Substitutions in a minibinder against a halobacterial methyltransferase

The target is methyltransferase type 11 from Halobacteria, possibly a single domain of it: MHGAGDVRFFDRFAPVYDLVMPPADPGALGTALDRADRPVERVVDIGGGSGRATLALDVPERIVLDRSAGMLRRARERGLDCVRGDARGLPFADDSLDAVTVVDAFHHMPNQRGVAEEVFRVLAPGGVFAVNEFDPETLLGRGLVAAERVVGFGSAFAAPDELVRFLERVGFEADVVERGFEYTVVGKKRESH

The starting design is a minibinder of 63 residues: GWKVEVEQIEDSDIEVVVTLDEDADPPTLTVRPASKPLGPFLRLVNPFEVDFKGYRITITKVN

Folding the sequences together gives this model.
């Protein structure tokens, strides 16, 4: 979730943002969603922005959630359903989603713990939380962190194993799906006994 | 209370059903295509806005 200043930035510069950010890896996200112990028919892409990664998901119902009206206008133009809202208080019912994705956005979210806890709440048992991020400990990752500090983003990047442990503390069964500069972690909400 | 507004923002061949359950705690909203029995199931705790199948559903708090 972006802060108020970040929201105005993304509203104004949504077209430029799409041009400069690397494309999401649809293979790794698909592998993460395949880890679910339930059919994945409804996914919410939190901080999904213009819907670039959301559109690539092979899921019948795909919803972009973002605070930025400018980014969501782009997502709507791509035919995606949209929710303008705050990830710290997701407007979804308990146990109502099959999957949640966060692609290239988690490091910008204020209160990452609160967001992850809300994701855990809204996921149905057997559902999955897939996070695609950049590893700050790689050479390119160090460059990205430095560039974002120059621009003035309040970013909090995590390495893959650090993110796994973070999700485990929230309650997920978590694992690394793909390593590298761009990595993917999946967390599964276990079925209740 | 909550104010729920529905506006058509694009031409759409899809009819949408919006169902409010004010007796739930917290109150809930279901948004679905008329042709399907299920759709997004939402809690009315914080304001939000949904663009769904050419319709905009706006949820705001009323004093």

The site combines target strand residues Asp81 to Arg84, the loop from Leu90 to Ser96, and helical Arg76 and Arg121. In the binder's fifth strand, Glu49 and Asp51 form backbone hydrogen bonds with target Arg84 and Cys82. In its fourth, Phe41 and Arg43 pair likewise with target Ala93 and Pro91.

All structures and binding effects here are computed, not measured. Each variant is compared with its parent, the best design up to that point.

Variant 1. Modelling of p.Glu10Asn/p.Phe41Ser/p.Asn46Asp against the target places it below the parent. In the parent binder, loop residue Glu10 forms a salt bridge with target Arg76, Phe41 pairs with target Ala93, and loop residue Asn46 grazes target Gly89. The variant cannot be placed reliably, so its contacts are unknown. Losing the salt bridge or the aromatic ring could matter, but the effects cannot be separated.

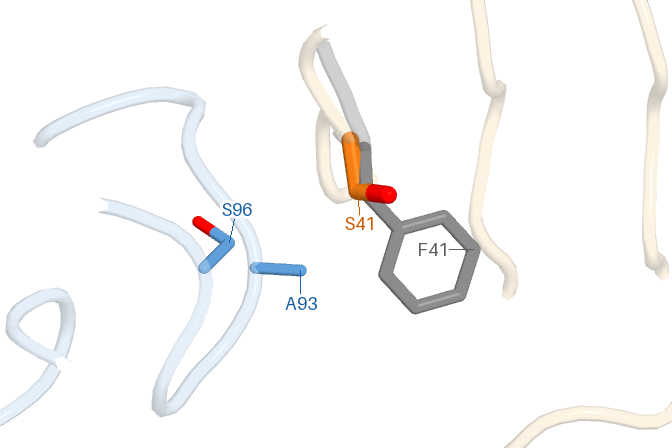
The p.Phe41Ser substitution near target Ala93 and Ser96, with the old side chain gray, the new one orange and target residues blue. Only one of the repeated predictions is pictured each time, with dashes for its possible hydrogen bonds; some don't hold up in repeat predictions, and the text doesn't count them.

Variant 2. In this binder, p.Leu38Glu makes little difference to predicted binding. Leu38 lies in a loop and only brushes target Arg42. Glutamate could in principle pair with that arginine, but it makes no lasting contact. A nearby opposite charge does not guarantee a salt bridge, and the parent stays.

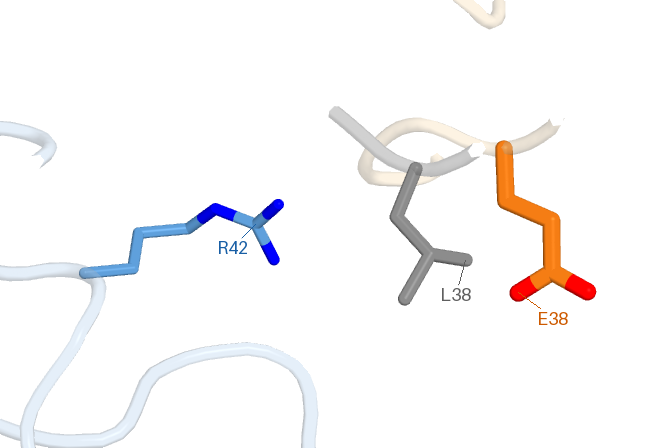
The p.Leu38Glu substitution with target Arg42.

Variant 3. The p.Ile9Met/p.Arg43Glu/p.Phe52Gly combination severely compromises predicted affinity. In the parent, binder loop residue Ile9 rests against target Arg76, Arg43 forms a salt bridge with target Asp94, and Phe52 lies against target Asp81. No dependable complex emerges for the variant, which is dropped. Glutamate may repel Asp94, while glycine removes a ring and may loosen the fifth strand.

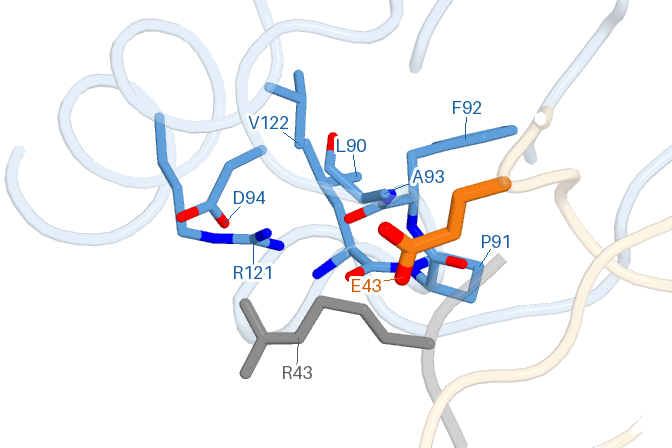
The p.Arg43Glu substitution, overlaid on the parent's pose, with target Leu90 to Asp94 and Arg121.

Variant 4. Carrying p.Glu10Leu/p.Phe52Pro/p.Lys53Glu, the binder is predicted to bind far worse than the parent. Leucine cannot keep the Glu10 salt bridge to target Arg76, and replacing binder loop residue Lys53 puts an acid where a base paired with target Asp81. Proline also lacks a backbone amide hydrogen and tends to disrupt strands. The variant's placement is uncertain, so these explanations remain inferences, and none of the substitutions is kept.

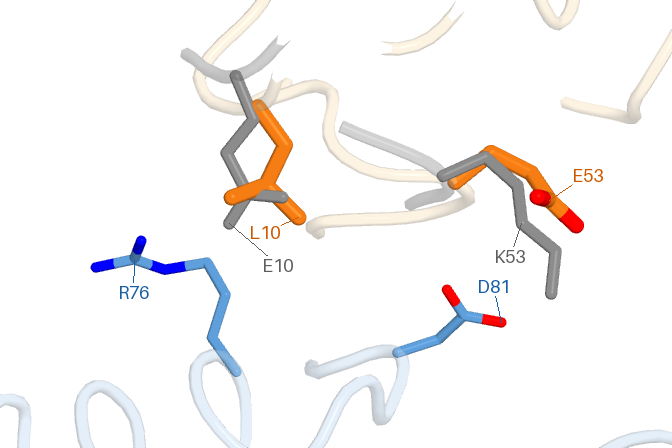
The p.Lys53Glu and p.Glu10Leu substitutions, overlaid on the parent's pose, with target Arg76 and Asp81.

Variant 5. Predicted affinity for p.Phe48Trp is essentially unaltered. Phe48, in the binder's fifth strand, sits against target Pro91, whereas the larger tryptophan meets target Arg84 and Gly85. The salt bridge from binder Glu10 to target Arg76 also disappears. Gains and losses may cancel, and Phe48 remains.

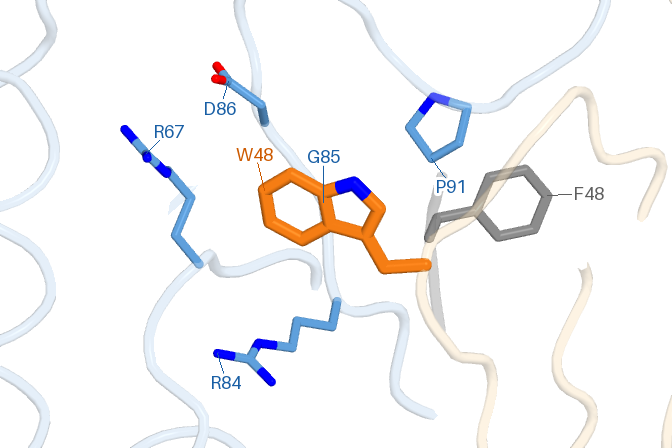
The p.Phe48Trp substitution with target Arg84, Gly85 and Pro91.

Variant 6. The computed effect of p.Arg43Met on binding is negative. Besides its backbone bond and its salt bridge to target Asp94, binder Arg43 lies against target Phe92, Ala93 and Arg121. Methionine is also long but uncharged, and it yields no trustworthy pose. Pairing with a target acid seems to outweigh any repulsion from Arg121, and arginine is retained.

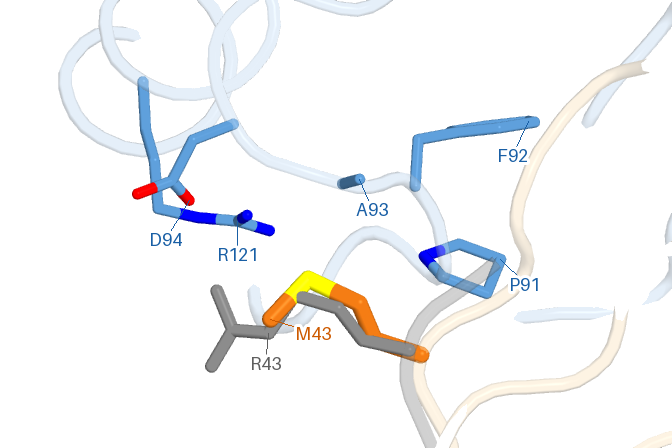
The p.Arg43Met substitution with target Pro91 to Asp94 and Arg121.

Variant 7. Modelling of p.Asp51Phe places it far above the parent. Binder position 51 gives up its salt bridge with target Arg76, but the ring packs against both Arg76 and Cys82, and the backbone bond to Cys82 survives. Binder Glu49 gains packing and a salt bridge with target Arg84, and binder Phe41 reaches target Ser96. Aromatic rings can lie favorably against arginine, which may be worth more here than an exposed charge pair. This variant becomes the parent.

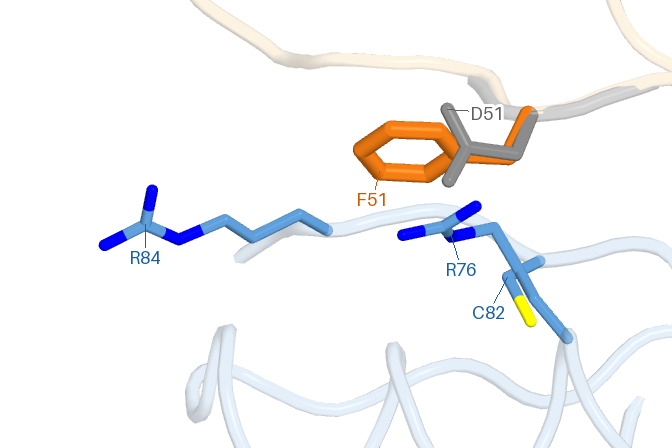
The p.Asp51Phe substitution with target Arg76, Cys82 and Arg84.

Variant 8. In this binder, p.Phe51Tyr reduces predicted binding. Tyrosine makes the same contacts with target Arg76 and Cys82, although binder Phe41 loses touch with target Ser96. The local contacts do not explain the decline; perhaps the hydroxyl is partly shielded from water without finding a partner. Phe51 stays.

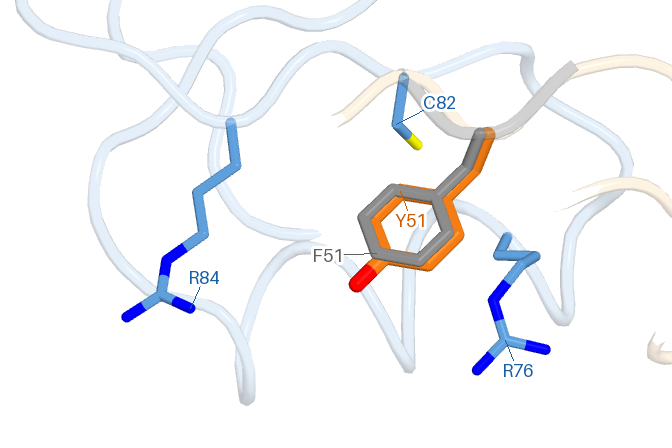
The p.Phe51Tyr substitution with target Arg76, Cys82 and Arg84.

Variant 9. The p.Phe48Met substitution compromises predicted affinity. Methionine still meets target Pro91, but binder Leu42 no longer does, and binder Phe41 shifts its packing from target Ala93 and Ser96 to Arg42, Ile63 and Phe92. Since tryptophan is tolerated at position 48, a rigid aromatic side chain may support this region better than a flexible one. The parent is unchanged.

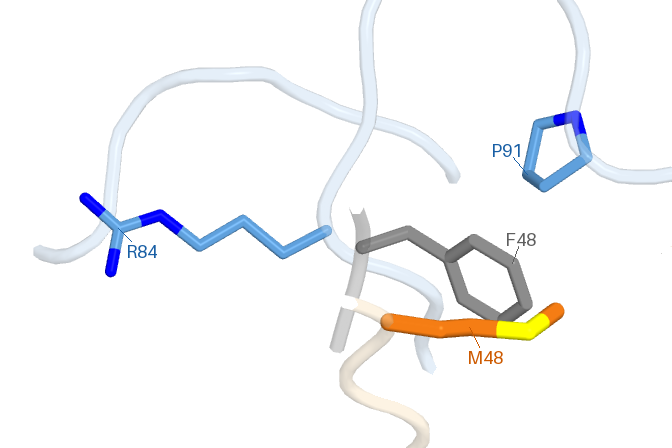
The p.Phe48Met substitution with target Arg84 and Pro91.

Variant 10. Carrying p.Phe41Ser/p.Phe51Ile/p.Phe52His, the binder is expected to bind far worse than the parent. Ser41 loses the backbone bond to target Ala93 and merely skims target Pro91. Ile51 keeps target Arg76 but loses Cys82, and His52 has no stable contact to replace target Asp81. Binder Gly39 and Lys53 lose their backbone bonds to target Arg42 and Asp81, and binder Val50 leaves target Val83. Binder Arg43 regains a salt bridge to target Asp94, but removing these phenylalanines together appears to loosen both strands from the target. The variant is discarded.

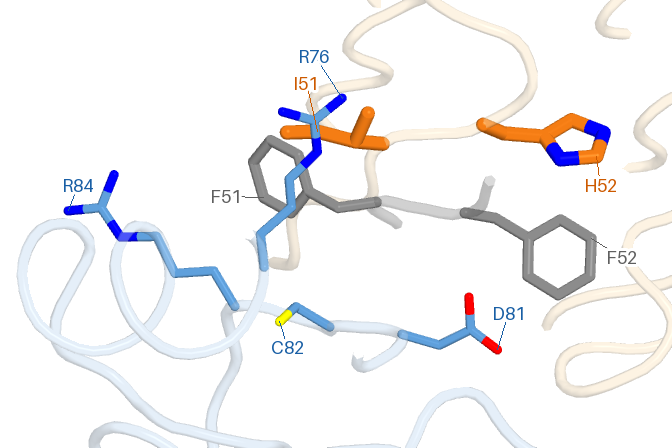
The p.Phe51Ile and p.Phe52His substitutions with target Arg76, Asp81, Cys82 and Arg84.

Variant 11. Predicted affinity for p.Phe41Asn/p.Leu42Ala/p.Arg43Asp is heavily compromised. In the parent's fourth strand, Phe41 contacts target Ala93 and Ser96, Leu42 covers target Pro91 and Phe92, and Arg43 now pairs with target Glu118. The variant has no reliable binding geometry and is set aside. Its shorter side chains probably sacrifice nonpolar packing, while aspartate brings a negative charge toward the target's acids.

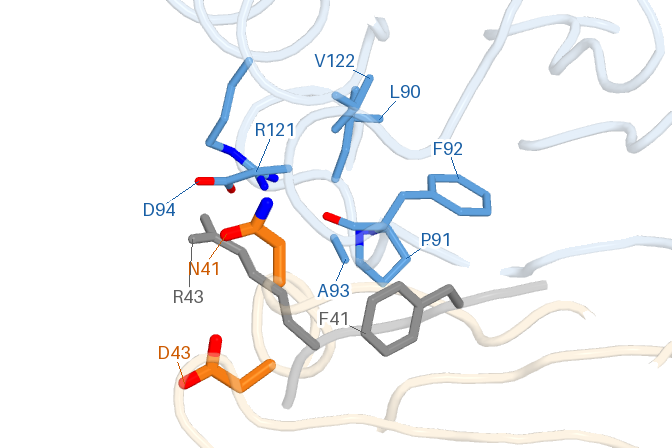
The p.Phe41Asn and p.Arg43Asp substitutions, overlaid on the parent's pose, with target Leu90 to Asp94 and Arg121.

Variant 12. The modelled effect of p.Phe52Tyr on binding is positive. Binder Tyr52 keeps the packing against target Asp81, adds target Glu61, and hydrogen-bonds to target Arg42 and Glu61. Elsewhere, binder Val31 replaces Gly39 in bonding to target Arg42, binder Pro33 meets target Glu61, and binder Lys36 pairs with target Glu41. Binder Phe41 stops packing against target Ala93 and Ser96. Unlike at position 51, the added hydroxyl finds polar partners, which plausibly explains the gain. This variant is the new parent.

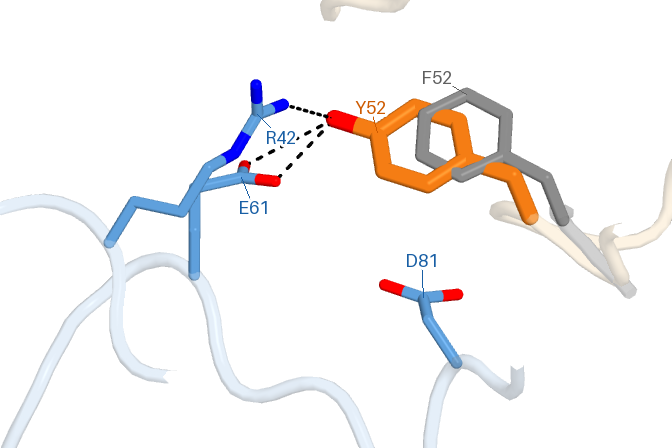
The p.Phe52Tyr substitution with target Arg42, Glu61 and Asp81.

Variant 13. Modelling of p.Thr28Ile/p.Phe41Lys/p.Leu42Phe places it above the parent. Binder position 28, in the third strand, hardly reaches target Ala93 before or after. Lys41 keeps the backbone bond to Ala93 but gives up the ring's packing against target Arg42, Ile63, Phe92 and Leu97. Binder Phe42 retains target Pro91 and Phe92 and extends to Val83. Binder Pro40 settles against target Arg42 and Ile63, and binder Arg43 pairs with target Asp94, while the recent contacts of Val31, Pro33 and Lys36 vanish. Fuller coverage of the nonpolar patch by Phe42 is one possible cause, but no substitution is tested alone. All three are carried forward.

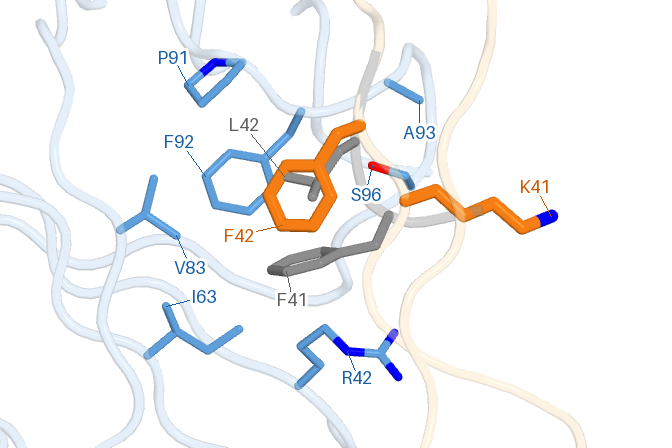
The p.Phe41Lys and p.Leu42Phe substitutions with target Arg42, Ile63, Val83, Pro91, Phe92 and Ala93.

Variant 14. In this binder, p.Pro40Leu leaves predicted binding about the same. Either residue at this loop position rests against target Arg42 and Ile63, suggesting that both supply enough nonpolar surface. Pro40 is kept.

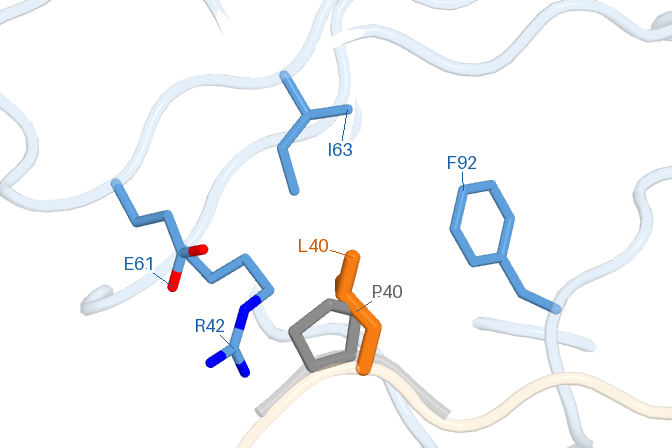
The p.Pro40Leu substitution with target Arg42, Glu61, Ile63 and Phe92.

Variant 15. The p.Lys41Val substitution spares predicted affinity. Valine preserves the backbone bond to target Ala93 and adds packing against it, without a clear benefit. In this parent, position 41 seems to contribute mainly through its backbone, and Lys41 remains.

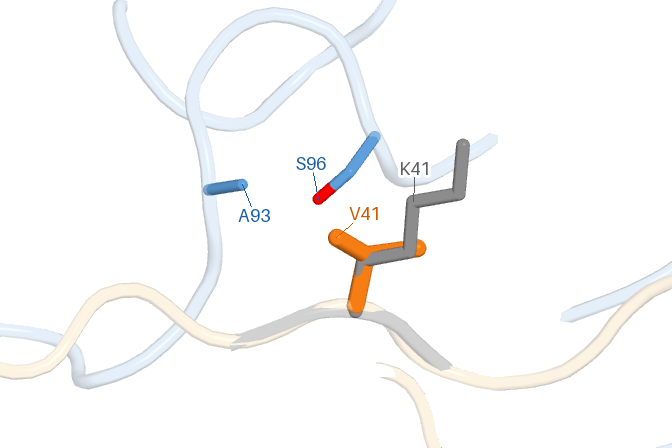
The p.Lys41Val substitution with target Ala93 and Ser96.

The best design overall is variant 13: GWKVEVEQIEDSDIEVVVTLDEDADPPILTVRPASKPLGPKFRLVNPFEVFYKGYRITITKVN

It carries p.Thr28Ile/p.Phe41Lys/p.Leu42Phe/p.Asp51Phe/p.Phe52Tyr, has a confidently modelled interface, and is predicted to bind far better than the starting design.

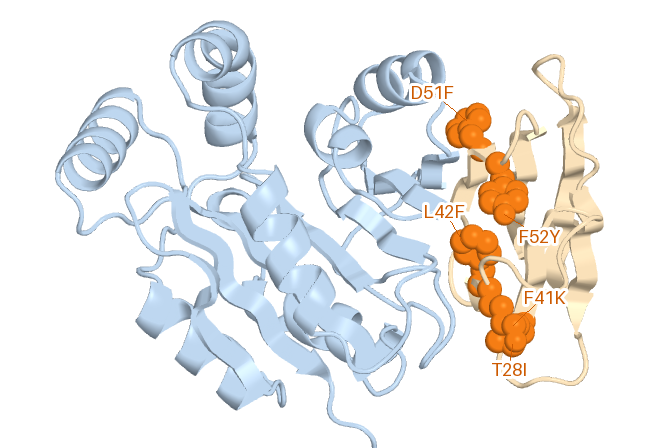
The whole final complex, with the target pale blue, the binder pale orange and side chains that differ from the start as orange spheres.

For this target, the predictions favor a binder whose backbone pairs with target Ala93 and Pro91 through positions 41 and 43, and with target Arg84 and Cys82 through positions 49 and 51. The clearest side-chain preferences are phenylalanine at 51, against target Arg76 and Cys82, and tyrosine at 52, within hydrogen-bonding reach of target Glu61. Arginine is favored at 43, near target Asp94, and an aromatic ring at 48. The best model also covers target Val83, Pro91 and Phe92 with binder Phe42, and pairs binder Glu10 and Lys53 with target Arg76 and Asp81, though their individual contributions are untested.

Binder positions 38, 40 and 41 tolerate the single substitutions tried there. The predictions argue against aspartate or tyrosine at 51 and methionine at 43 or 48. They also disfavor combinations that put acids at 43 or 53, place glycine or proline at 52, or strip several large nonpolar side chains from the pairing strands.